# Binding a Rhodobacterales lipocalin with a helical minibinder

This site on a lipocalin from Rhodobacterales mixes aromatic side chains with acidic residues and exposed loop backbone. A binder must cover the nonpolar surface while leaving the neighbouring polar groups with partners or access to water. All structures and outcomes here are computed predictions, untested by experiment.

Target sequence: MAGVLALAGCAAKQAGYPTGTLPLRNPTAPLGGTARFDPGRFTGDWVTRACLGPCVPSVSFTQSLTGALSESDARGSRAYLPGAPGILRATAGDDVLVVMWVDEGFRTAAVGLADGSRAAIIDRSRSGGADRIAAAREILDFNGWDVSQLRGVAQ

Starting 67-residue binder: SDDDEEREVLRRLSPRQRRRLRELRRYFRRHYGDNEGYYVLVRRVRERGPDYLERLYRALEDYLEDQ

Folding the sequences together gives this model.
């Protein structure tokens, strides 16, 4: 970067360093979905235990007859088409929801948007599962998320 | 290279830590289907040291055998 005045916001190559905010995720780190992901098992209600970025207290998933997965929360509903394991591509817009981890019993999951704008640890219950929450946190960290910014969610 | 970085990391690890790295390698290969996850892991251990490896292993150890 020596001799380049791109620090003032060359948006296409590298957005200028955000003034007053820290990135939630290292954008050069790989981000991967889990091969354990199963859309049918992922359905039902989830409580948010921790958030990076915008946060909702709970979310539910339902699966349509055609296989699309619908996410519903306080902000509304969004539909996704499952593709590669753990990769959910929005049917409207450009969002890609990545399920980075889910425990064997589908009780706890680490999820995030591929654009790095938000992530969450979600669980079937309001409390408990400390070992599963710790695993989800480490998977977020492994996938490039800045877990020092993770906020716990009071229920 | 990825191989050079792996060798550097392995030299810094105890025999127990090398075993734990191998278990995590199997986990990432099984659950992410390639070596990319493993090379990310190696780089993280290089950058953050063996204490990172131990923390990651401890957090995931109950889930490694079910893979």
């Amino acid at each position: 970067m020596a001799g380049v005045l791109a620090l003032a916001g060359c948006a296409a190559k590298q957005a200028g360093y955000p003034t007053g905010t820290l990135p939630l995720r290292n954008p050069t780190a790989p981000l991967g979905g889990t091969a354990r992901f199963d859309p049918g098992r992922f359905t039902g209600d989830w409580v948010t235990r921790a958030c990076l970025g915008p946060c909702v207290p709970s979310v539910s998933f339902t699966q349509s007859l055609t296989g699309a997965l619908s996410e519903s929360d306080a902000r509304g509903s969004r539909a996704y088409l499952p593709g590669a394991p753990g990769i959910l591509r929005a049917t409207a817009g450009d969002d890609v929801l990545v399920v980075m981890w889910v425990d064997e019993g589908f009780r706890t999951a680490a999820v995030g948007l591929a654009d790095g704008s938000r992530a969450a640890i979600i669980d079937r219950s309001r409390s408990g599962g400390a070992d599963r929450i710790a695993a989800a946190r480490e998977i977020l960290d492994f996938n490039g998320w800045d877990v020092s910014q993770l906020r716990g969610v009071a229920q | 290279s990825d191989d050079d970085e792996e060798r550097e990391v392995l030299r810094r690890l105890s025999p127990r830590q090398r075993r734990r790295l191998r278990e995590l390698r199997r986990y990432f290969r099984r659950h992410y289907g390639d070596n990319e996850g493993y090379y990310v892991l190696v780089r993280r251990v290089r950058e953050r040291g063996p204490d990172y490896l131990e923390r990651l292993y401890r957090a995931l150890e109950d889930y490694l055998e079910d893979q």

Each mutant is made from, and compared with, the best design so far, called the baseline. Residues belong to the binder unless marked as the target's.

## The acidic rim and the binder's tail

R48Q and D66I replace an arginine that forms a salt bridge with target D141 and a tail aspartate lying against the like-charged target E104. The pair is expected to reduce affinity. Neither new residue keeps a stable contact, so losing the bridge may outweigh any relief from repulsion.

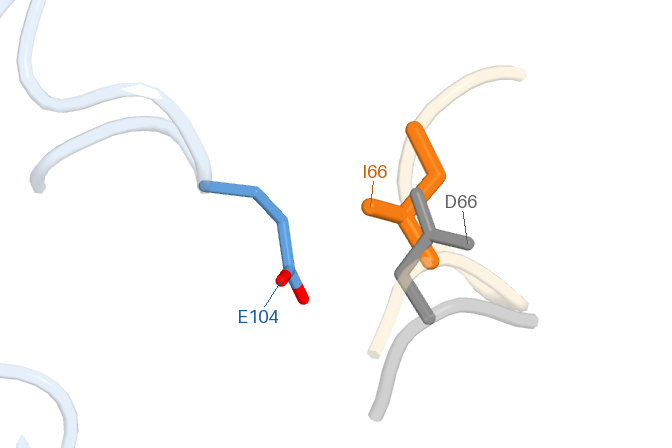
D66I beside target E104, with the old side chain gray, the new one orange and the target's residues blue. Each close-up shows one of several predicted models, with close polar atoms joined by dashes; some don't hold up in repeat predictions, and the text doesn't count them.

A59P, Y63F and D66R come together. In the baseline, A59 rests on target E138, D66 meets target E104, and Y63 lies against target W101, R132 and A135 while hydrogen bonding to target D131. A large predicted loss follows, with no reliable placement of the binder. Proline may distort helix 4, and phenylalanine lacks tyrosine's bonding hydroxyl.

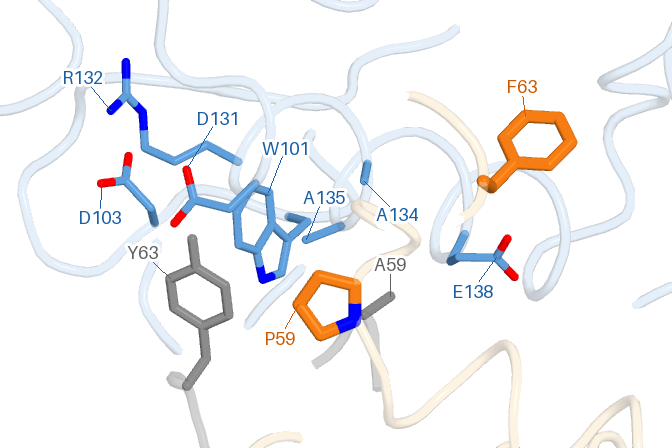
Y63F and A59P, overlaid on the baseline pose near target W101, D131, R132 and E138.

## The target's loop and aromatic side chains

R30F, V40Y and R44K alter a residue grazing target A35, a valine against target P30 and F142, and an arginine that lies on target F142 and bonds to the backbone of target D141 and F142. This mutant strongly underperforms in silico. Y40 extends to target A29 and K44 pairs with target D141, but the binder shifts and loses helix 2 hydrogen bonds. The bulk of Y40 is one possible cause.

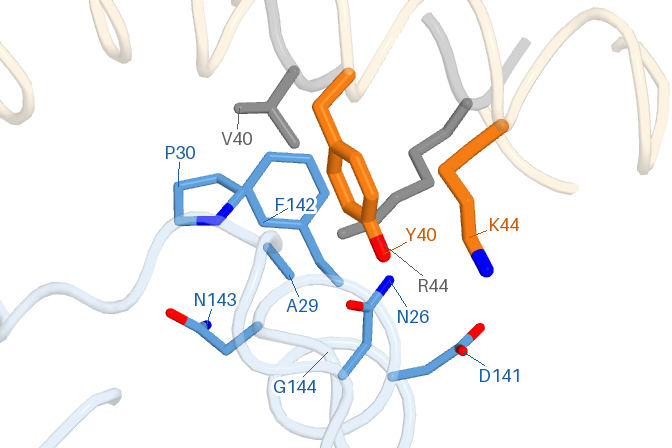
V40Y and R44K with target A29, P30, D141 and F142.

On helix 2, Y27Q and H31R replace a tyrosine hydrogen bonded to target W101 and a histidine that touches target R36 and bonds backbone to backbone with target A35. Predicted affinity falls sharply. No dependable binding geometry emerges, suggesting that one or both rings help seat this helix.

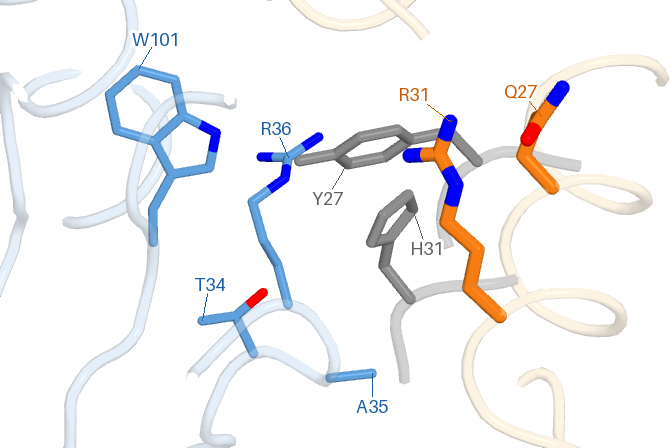
H31R and Y27Q, overlaid on the baseline pose beside target A35, R36 and W101.

H31Q, V40I and A59P change the residues touching target A35 and R36, target P30 and F142, and target E138, respectively. The result is a large predicted loss. In a shifted pose, Q31 bonds to the backbone of target G33, I40 retains only target P30, and P59 meets target W101, A135 and I139. Y27 and Y32 lose their hydrogen bonds, perhaps because a proline in helix 4 changes how the binder sits.

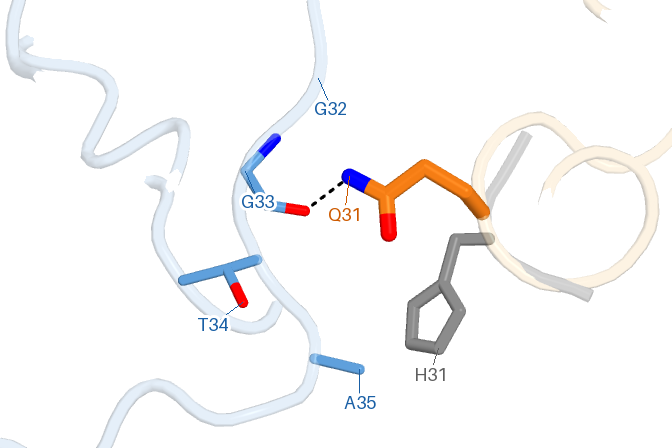
H31Q near target G33 and A35, with the old binder overlaid on the new pose.

## Along the target's helix

Y52V shrinks a residue that only brushes target D141 and F142, while A59I enlarges the alanine on target E138. Together they are expected to reduce affinity greatly. I59 additionally reaches target W101, A135 and I139, but the binder moves and Y27 loses its bond to target W101. The branched side chain may gain its contacts by displacing others.

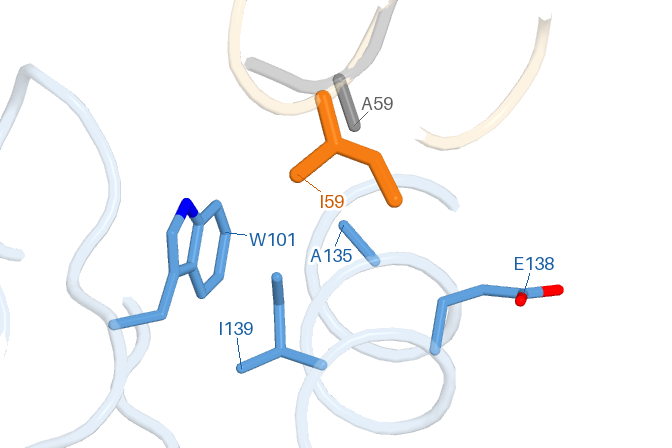
A59I among target W101, A135, E138 and I139, with the old binder overlaid on the new pose.

R44K and A59L replace the arginine bonded to the backbone of target D141 and F142 and the alanine against target E138. In silico, the mutant underperforms by a wide margin. K44 pairs with target D141 and L59 covers target A134, A135 and E138, while R55 loses its packing on target E138 and its bridge to target D141. Leucine may crowd R55 aside.

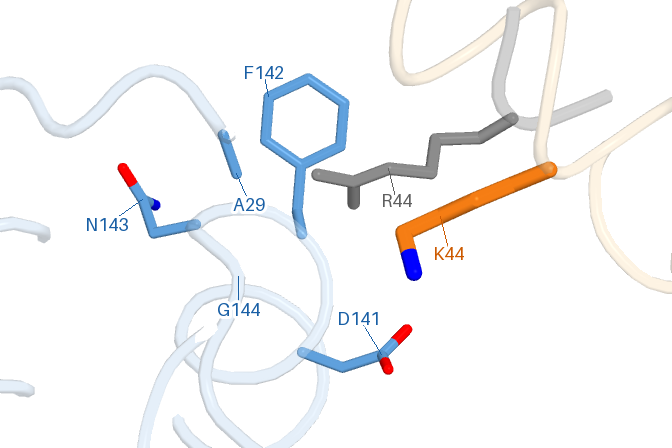
R44K beside target D141, F142 and N143.

L41F, R44Q and Q67K alter two residues lying on target F142 and a terminal residue without a stable partner. The predicted loss is large. F41 still meets target F142, but Q44 disengages, K67 stays free and the pose shifts. Extra bulk at 41 or a shorter reach at 44 could be responsible.

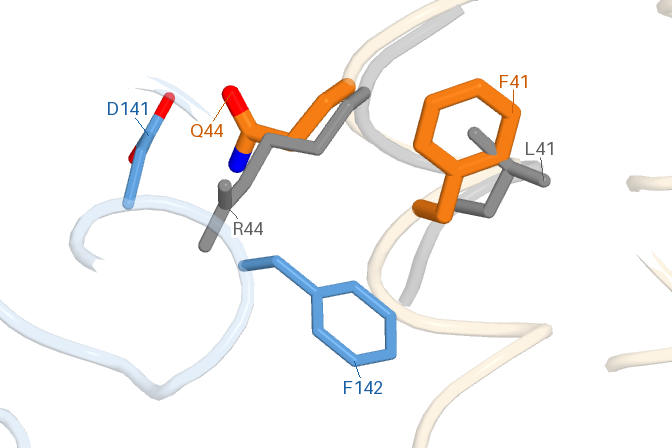
R44Q and L41F near target D141 and F142, with the old binder overlaid on the new pose.

## Around the target's strand and flanking loops

E36G removes a helix 3 side chain with no lasting target contact, and D66E lengthens the acid beside target E104. This combination is expected to enhance affinity and becomes the baseline. E66 forms a salt bridge with target R36 and bonds to the backbone of target E104, while Y32 gains packing on target M100. Glutamate's reach plausibly offsets repulsion from target D103 and E104, although E36G may also contribute.

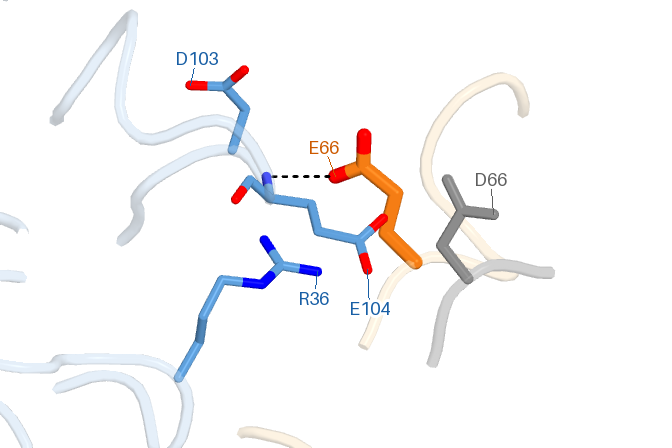
D66E with target R36, D103 and E104.

Y27F, A59K and Y63F remove the hydroxyls of tyrosines bonded to target W101 and the backbone of target R132, and put lysine where alanine touches target E138. A steep predicted loss results, and the binder's position becomes uncertain. The hydroxyls may help orient it, or lysine may not fit despite its complementary charge.

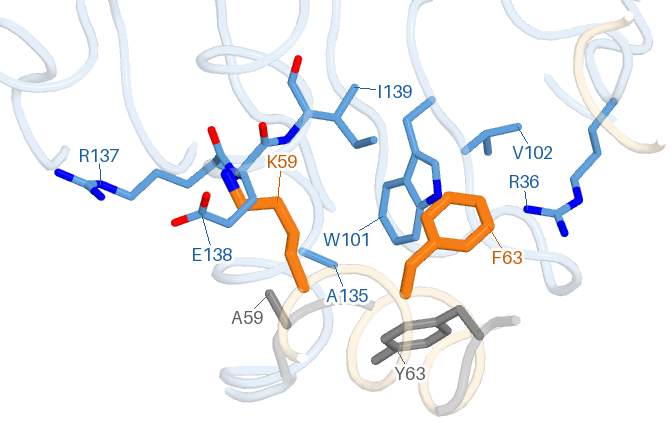
Y63F and A59K, overlaid on the baseline pose near target W101, A135 and E138.

The next mutant combines Y32L, R43F and R48H. Y32 lies along target G32, G33, T34 and M100, bonding to the last one's backbone; R43 has no stable partner, and R48 pairs with target D141. It underperforms heavily in silico. L32 contacts target F142 instead, and neither F43 nor H48 engages. The lost loop contacts and salt bridge are both likely costs.

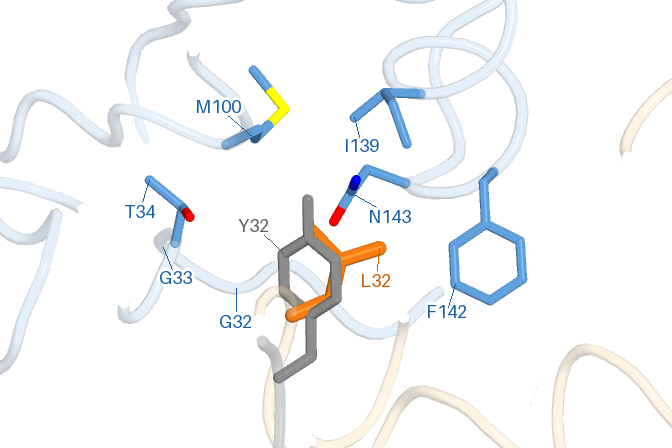
Y32L with target G33, T34, M100 and F142.

H31V with Y32L changes the histidine beside target A35 and R36 and the same loop-covering tyrosine. The changes are expected to reduce affinity. V31 keeps the backbone bond to target A35 and adds one to target T34, while L32 again turns to target F142. L60, Y63 and E66 lose contacts. Leucine seems a poor substitute for a flat ring with a hydroxyl.

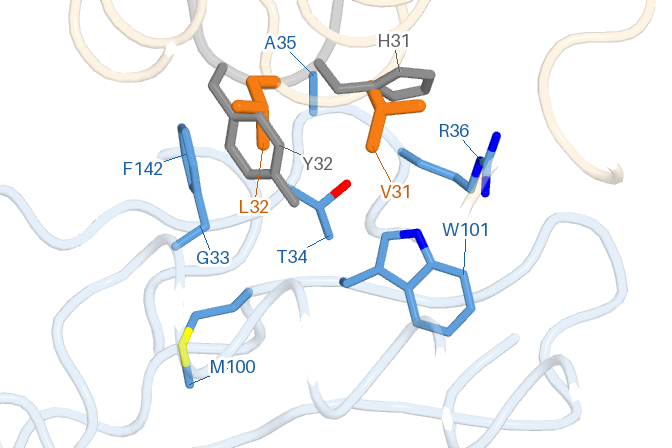
Y32L and H31V near target T34, A35, M100 and F142.

## The surroundings of target F142

R43K and Y52H affect a residue with no persistent target contact and one that skims target D141 and F142. Predicted affinity drops steeply. H52 only grazes target D141, H31 and Y32 rearrange their contacts, and R55 loses its bridge to target D141. The changed residues' own contacts do not explain so large an effect.

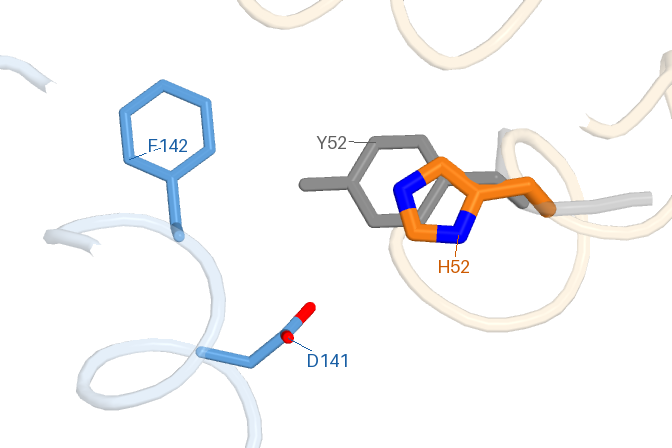
Y52H beside target D141 and F142.

E5D, G37A and R44K change an unengaged helix 1 residue, a glycine just touching target F142, and the arginine bonded to the backbone of target D141 and F142. The mutant outperforms in silico, and all three changes enter the baseline. A37 and K44 both rest on target F142, and H31 gains a bond to target T34. Alanine's methyl may improve packing and steady helix 3, though its effect is not isolated. The arginine's backbone bonds appear dispensable here.

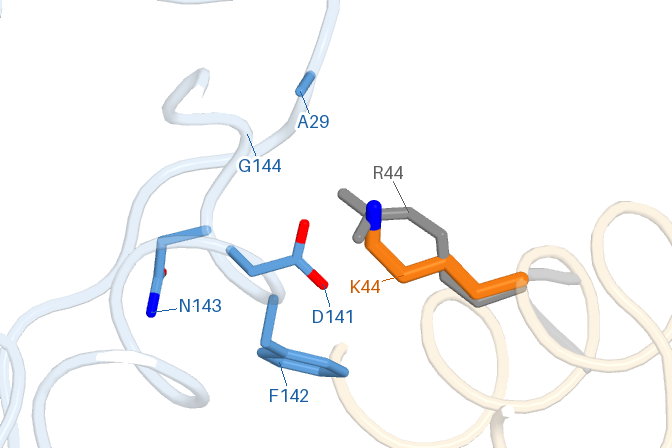
R44K with target A29, D141 and F142.

## The nonpolar face between target W101 and F142

F28L, L60Y and Y63D replace the ring on target F142, the leucine on target A135 and I139, and the tyrosine against target W101, D131, R132 and A135. They bring a large predicted loss. L28 still touches target F142, Y60 keeps only target I139, and D63 turns to target T34 and R36. The binder shifts and loses helix 2 hydrogen bonds, possibly because its nonpolar face no longer matches the site.

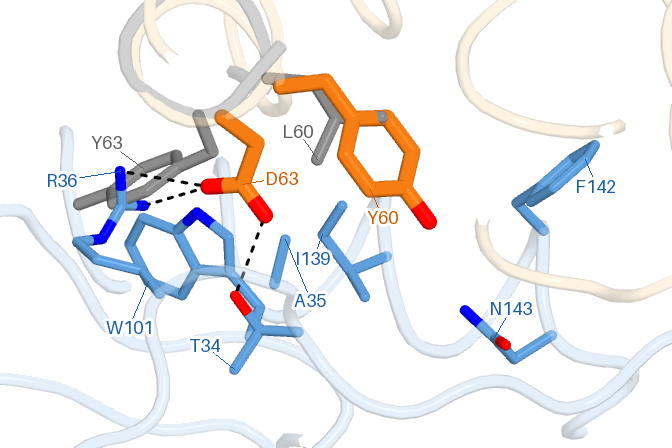
Y63D and L60Y near target R36, W101 and I139, with the old binder overlaid on the new pose.

V40S and Y63D put small polar residues in place of the valine on target P30 and F142 and the tyrosine beside target W101. Affinity is expected to fall greatly. S40 retains only target P30, and L41 leaves target F142. D63 pairs with target R36 as E66 loses that bridge, so the mutant seems to sacrifice packing merely to exchange salt bridges.

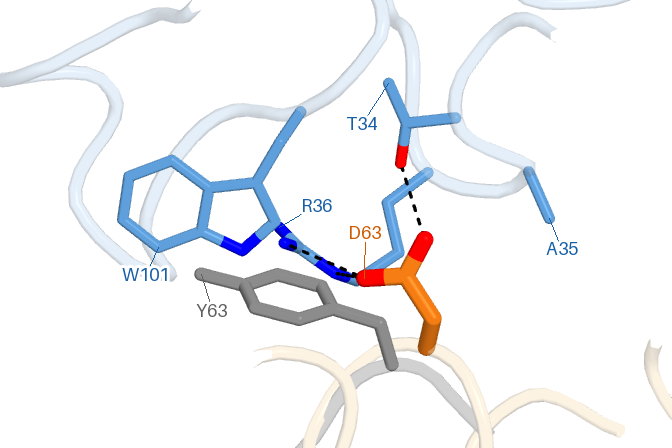
Y63D with target T34, R36 and W101.

## The whole interface

The best design carries E5D, E36G, G37A, R44K and D66E, a large predicted gain over the start.

Final sequence: SDDDDEREVLRRLSPRQRRRLRELRRYFRRHYGDNGAYYVLVRKVRERGPDYLERLYRALEDYLEEQ

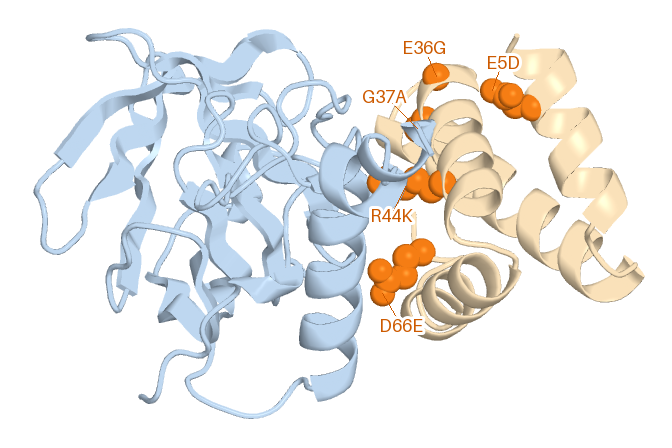
The final complex, with the target pale blue, the binder pale orange and side chains that differ from the start as orange spheres.

Every mutant combines changes, so preferences at single positions are inferences. Around target F142, the predictions favor close nonpolar packing from F28, A37, V40 and L41, with a long basic side chain at 44. They favor tyrosines at 27, 32 and 63, which hydrogen bond to target W101 and the backbones of target M100 and R132, with H31 alongside the target's loop.

Against the target's helix, the favored pattern is a small alanine at 59, leucine at 60, and arginines at 48 and 55 facing target D141 and E138. In the tail, glutamate at 66 is long enough to reach target R36.

The predictions disfavor proline or larger residues at 59, replacing the interface tyrosines (even the peripheral Y52), and giving up the R48 salt bridge. They favor modest extensions that add contacts while preserving the existing pose.